Researcher: The target is the endoribonuclease YoeB from Lactobacillales. Its site combines a face of beta strands with neighbouring loops and helices.

Target sequence: MSDEWVVRVHKEVKKKHIPLLEKVNLLTDYDEVIEILKRNPFTRVRNFEKLNPKHKEIFSMRINSKHRVVYTVDKKSKIVKVWAAWSHYENNVPR

Starting minibinder, 93 residues: SNQLRQDFLNLKAEADETRRRTEEEIARGAEDRALLERLGERLSIIRAYALILLHDIEQGAPVEGPEEVKKIHRDIMREADEASAKVRAALAQ

Modeller: All the structures and outcomes here come from computation, not from experiment.

Researcher: How does Q6R, in the binder's first helix, affect affinity?

Modeller: Predicted affinity falls sharply. Binder Gln6 has no steady target contact, and with arginine the complex cannot be modelled reliably. The contacts don't explain why.

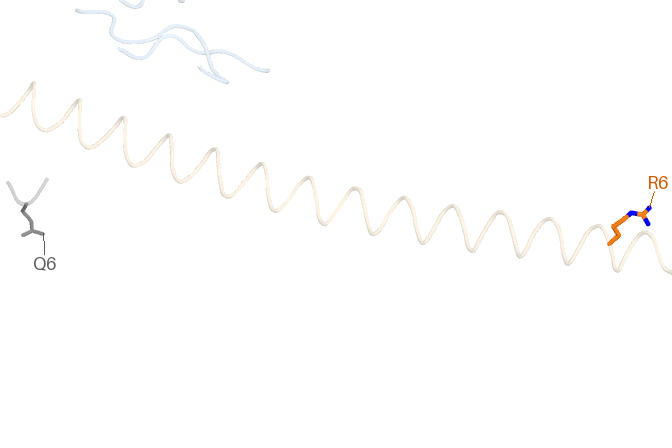
Q6R overlaid on the earlier pose, old side chain gray and new orange, with target residues, otherwise blue, too distant to appear. In every panel, a dashed line is a polar contact in that particular model; the text goes by what most predictions agree on, which may be fewer bonds.

Researcher: Would E41D, in the second helix, loosen the binder's grip?

Modeller: Yes, its predicted grip loosens greatly. Binder Glu41 forms salt bridges with target Arg62 and Arg68, whereas the mutant has no dependable placement. Aspartate keeps the charge but may be too short.

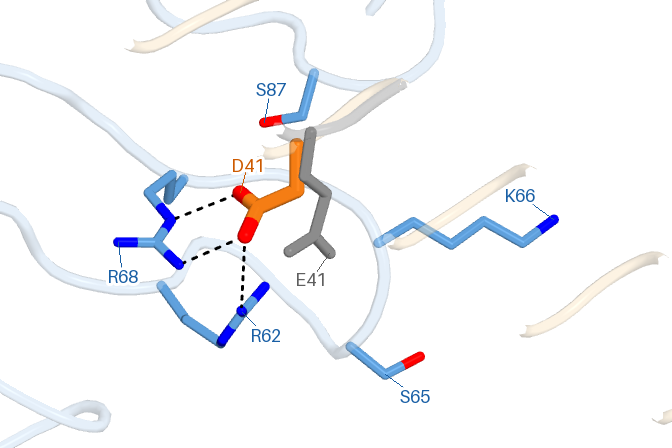
E41D with target Arg62, Lys66 and Arg68.

Researcher: Does R88G, in the third helix, improve recognition?

Modeller: No, modelled recognition is far worse. Binder Arg88 hydrogen-bonds to the backbone of target His88 and rests against target Glu90. Glycine keeps neither contact and may also weaken the helix.

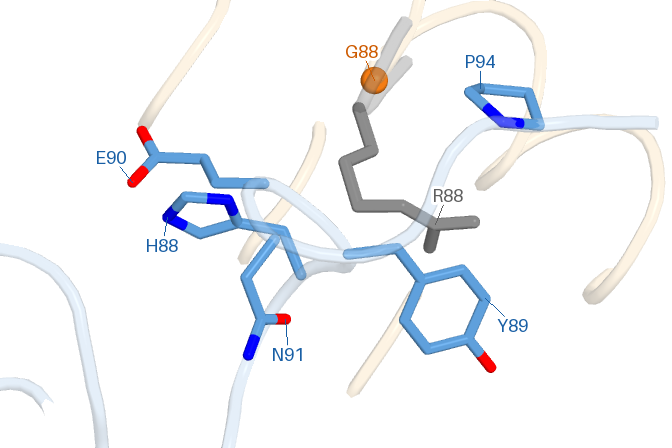
R88G with target His88, Tyr89 and Glu90.

Researcher: What does A85L, in the same helix, do to affinity?

Modeller: Computed affinity drops steeply. Binder Ala85 has no lasting target contact, and the mutant's placement is uncertain. Leucine may be too bulky, though no contact shows this.

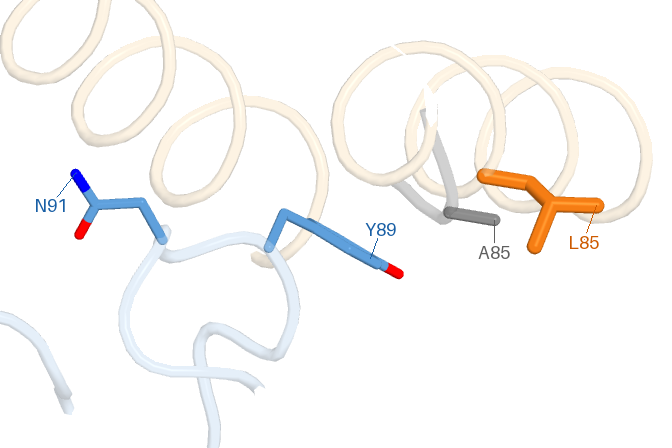
A85L with target Tyr89 and Asn91.

Researcher: Would the E41K mutant lose grip?

Modeller: Yes, a much looser grip is predicted. Binder Lys41 trades the bridges to target Arg62 and Arg68 for one to Glu49, and lies against Arg68, which probably repels it. The binder shifts: its Ile45 meets target Leu51, and its Asp7 loses a hydrogen bond to target His55.

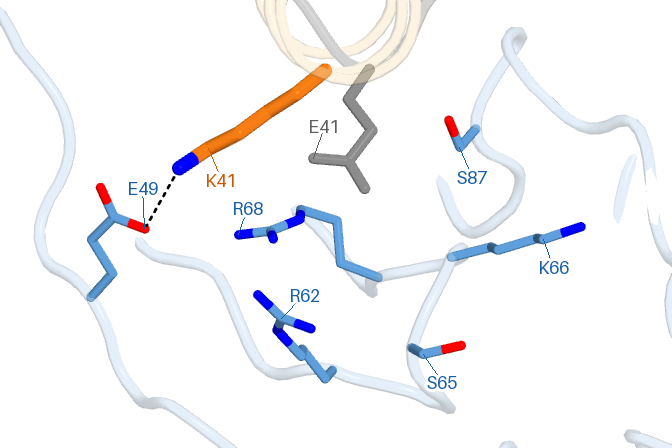
E41K with target Glu49, Arg62 and Arg68.

Researcher: Is recognition better with L91H, near the third helix's end?

Modeller: No, predicted recognition worsens greatly. Binder Leu91 has no steady partner in the starting design, yet histidine leaves no trustworthy pose. No specific contact accounts for that.

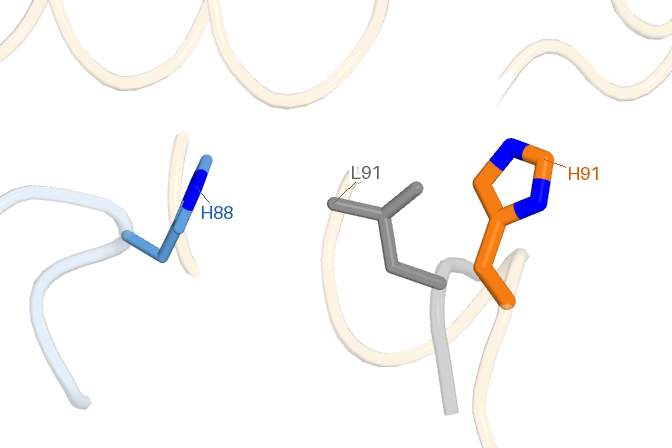
L91H overlaid on the earlier pose, with target His88.

Researcher: How does affinity respond to E37L, in the second helix?

Modeller: It is predicted to fall sharply. Binder Glu37 only grazes target Lys66. Leucine settles against target Tyr89, and binder Leu51 gains contact with target His10. These added contacts leave the loss unexplained.

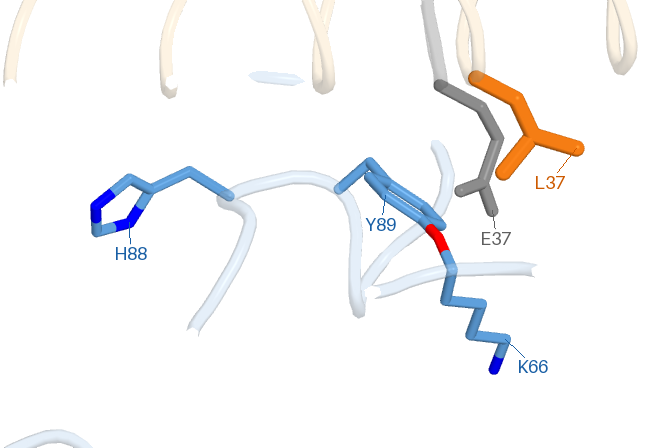
E37L with target Lys66, His88 and Tyr89.

Researcher: Would I45L, midway along that helix, cost grip?

Modeller: Yes, the modelled grip is far weaker. Binder Ile45 leans on target Arg68, while the leucine mutant finds no convincing pose. The two side chains match in size, so shape may matter.

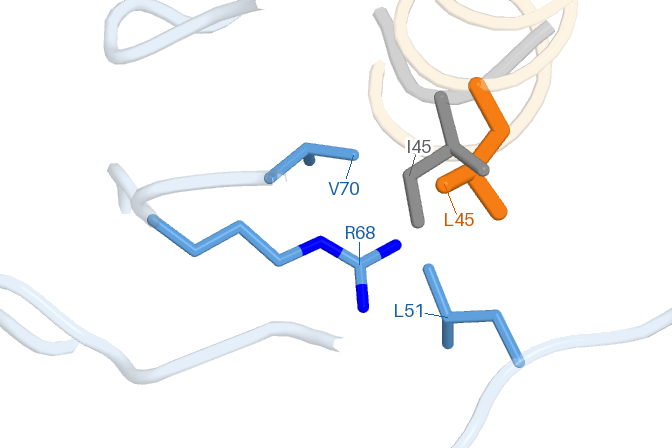
I45L with target Leu51, Arg68 and Val70.

Researcher: Does I45A improve recognition?

Modeller: No, computed recognition is much poorer. Alanine scarcely reaches target Arg68, and binder Glu41 loses its bridge to that arginine. Taken with the leucine result, this suggests isoleucine's particular branching helps position Arg68.

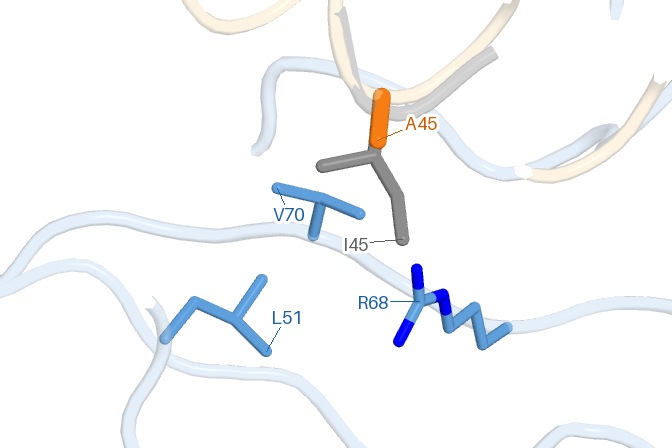
I45A with target Leu51, Arg68 and Val70.

Researcher: What is the effect on affinity of L35A, in the second helix?

Modeller: Predicted affinity increases. Neither leucine nor alanine makes steady target contact, so the effect is presumably indirect. Binder Ile45 gains packing against target Leu51, while binder Asp7 loses its hydrogen bond to target His55. This mutant replaces the starting sequence as the best design so far.

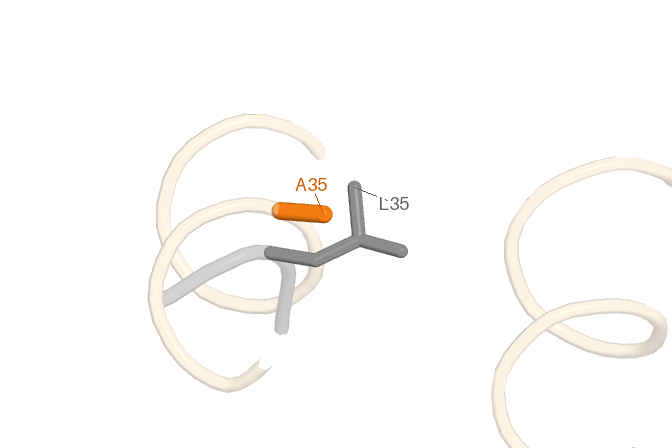
L35A, with no target residue near enough to draw.

Researcher: Would adding S44N, in the same helix, loosen that design's grip?

Modeller: Yes, the expected grip loosens greatly. Binder Ser44 sits against target Ser87, whereas asparagine only brushes target Trp86, Ser87 and His88. A small side chain may fit this loop better.

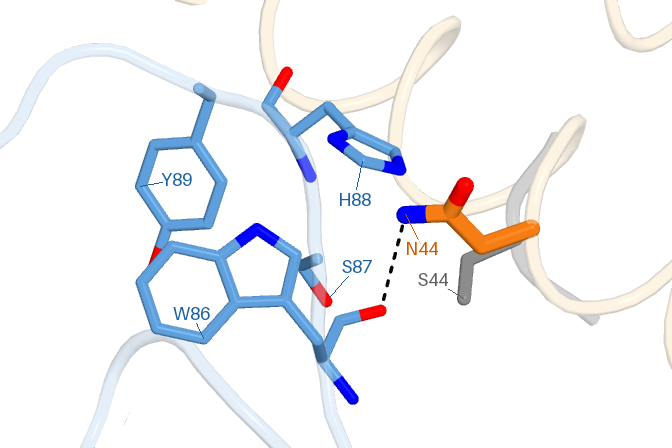
S44N with target Trp86, Ser87 and His88.

Researcher: Does Y49I, further along that helix, improve recognition?

Modeller: Yes, predicted recognition improves. Binder Tyr49 lies against target Pro53, Lys56 and Ile58, while isoleucine just skims Asn52, Pro53 and Ile58. Binder Ile45 loses target Leu51, but binder Gln3 meets target His55, and binder Asp7 touches Pro53 and regains its hydrogen bond to His55. The smaller side chain may let the first helix settle closer. The best design so far now carries L35A and Y49I.

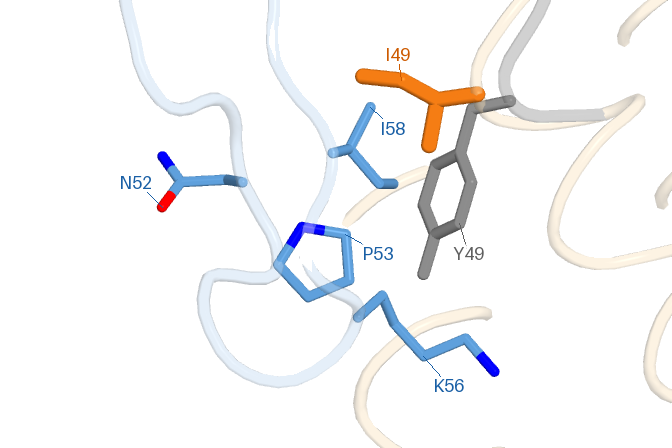
Y49I with target Asn52, Pro53, Lys56 and Ile58.

Researcher: How does D56T, late in the second helix, affect affinity?

Modeller: No discernible effect is predicted. Binder Asp56 forms a salt bridge with target Lys56, which threonine hardly touches, so that bridge seems dispensable. The mutation is not kept.

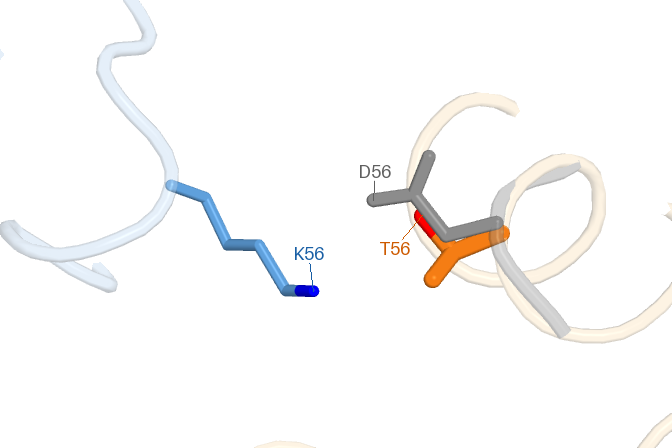
D56T with target Lys56.

Researcher: Would L53K, a turn earlier, weaken the grip?

Modeller: Yes, the computed grip loosens. Binder Leu53 rests against target Lys56, while the new lysine has no steady contact. Lost packing, perhaps with repulsion between the lysines, is a likely cause.

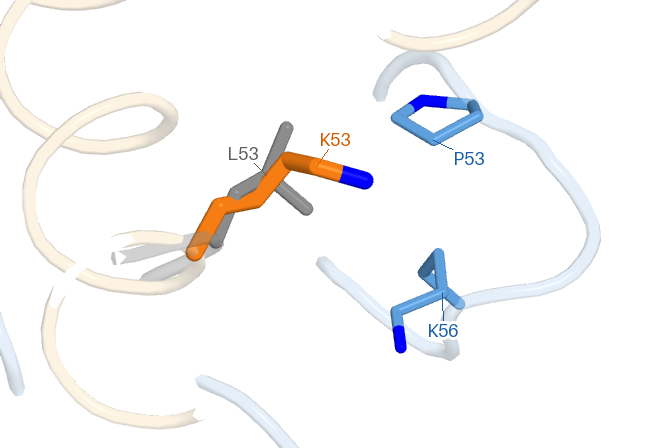
L53K with target Pro53 and Lys56.

Researcher: Does G40A, also in the second helix, aid recognition?

Modeller: No, modelled recognition is about the same. Binder Gly40 grazes target Tyr89, and alanine grazes target Ser87. Binder Ile45 gains packing against target Arg68 without evident benefit, so glycine stays.

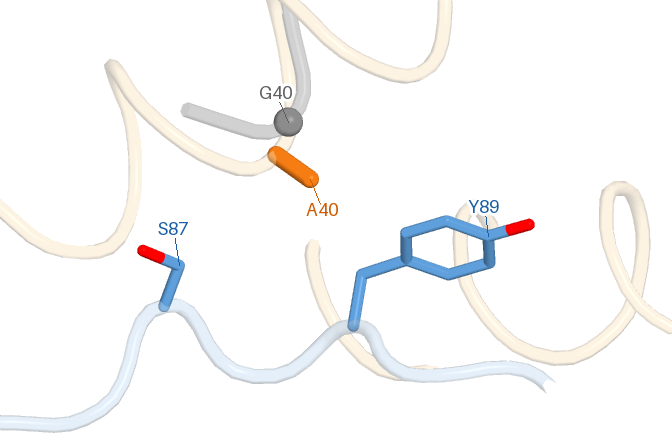
G40A with target Ser87 and Tyr89.

Researcher: What does V87A, in the third helix, do to affinity?

Modeller: Predicted affinity hardly changes. Alanine gives up binder Val87's contact with target Tyr89, while binder Ile45 picks up target Arg68, possibly compensating. Valine is retained.

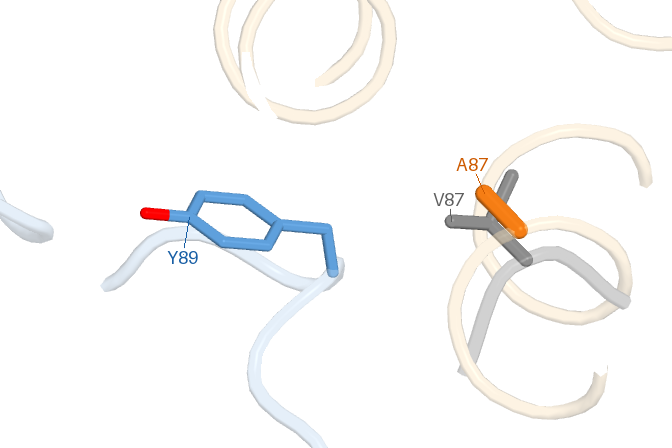
V87A with target Tyr89.

Researcher: Would the binder lose grip with H55M, in its second helix?

Modeller: No, its predicted grip holds about level. Binder His55 and methionine both lie against target Trp83, suggesting that either can cover the ring. Histidine stays.

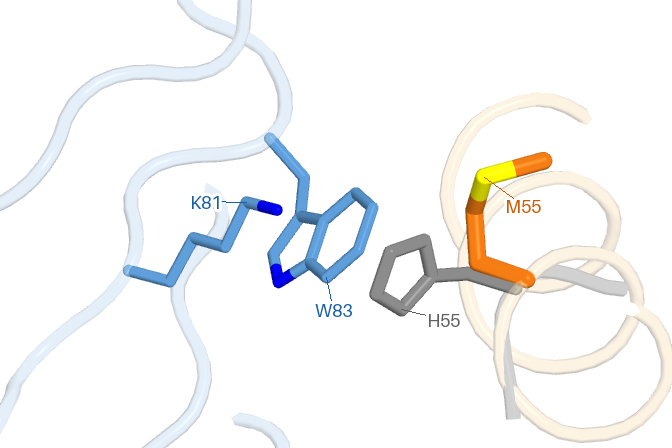
H55M with target Lys81 and Trp83.

Researcher: Does G40E give better recognition?

Modeller: No, computed recognition is essentially unaffected. Where binder Gly40 only brushes target Tyr89, glutamate packs against target His88 and hydrogen-bonds to it. The cost of shedding water may offset that bond. The mutation is not adopted.

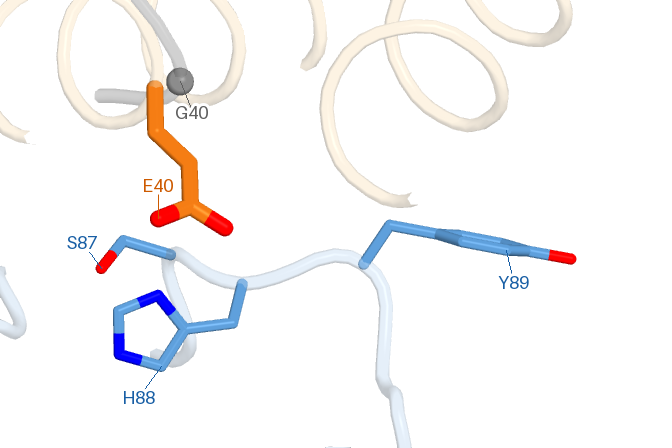
G40E with target Ser87, His88 and Tyr89.

Researcher: How does E41M affect affinity?

Modeller: Expected affinity is about unchanged, and binder Glu41 stays. Methionine exchanges the salt bridges with target Arg62 and Arg68 for packing against Lys66 and Arg68. Given aspartate and lysine, this position seems to need length without positive charge, although those two results come from the starting design.

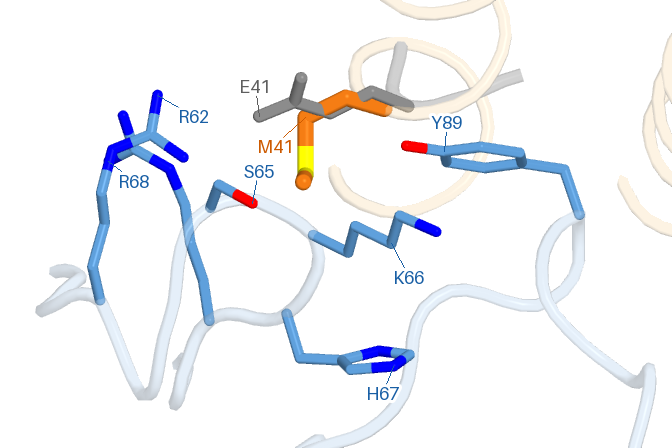
E41M with target Arg62, Lys66 and Arg68.

Researcher: Which design is best overall?

Modeller: The one with L35A and Y49I. It is predicted to bind far better than the start, with a confidently modelled interface.

Final sequence: SNQLRQDFLNLKAEADETRRRTEEEIARGAEDRAALERLGERLSIIRAIALILLHDIEQGAPVEGPEEVKKIHRDIMREADEASAKVRAALAQ

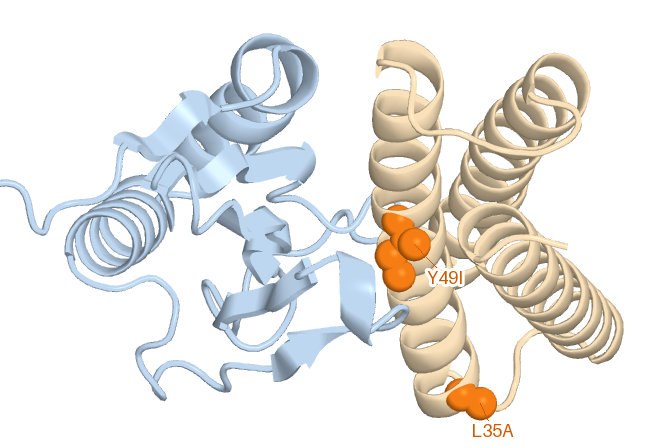
The final complex, target pale blue and binder pale orange, with the L35A and Y49I side chains as orange spheres.

Researcher: What does this target want from a binder?

Modeller: The predictions favor a helix laid across its strands. Binder Ala48, Leu51 and Ile52 cover target Val70, Trp83 and Ile58, and binder Arg47 pairs with target Glu12, though no mutation tests these positions.

Along that helix, they favor a long side chain without positive charge at 41 and isoleucine at 45, both near target Arg68. They also favor a small serine at 44 against target Ser87, and leucine at 53 against target Lys56. Alanine beats leucine at binder position 35, and isoleucine beats tyrosine at 49. On the flanks, binder Arg88 holds the backbone of target His88, while binder Gln3 and Asp7 meet target His55.

Binder positions 40, 55, 56 and 87 tolerate the replacements tried. The predictions argue against aspartate at 41, lysine at 41 or 53, and glycine at 88. Q6R, E37L, A85L and L91H are also disfavored, so a position with little target contact is not necessarily free to change.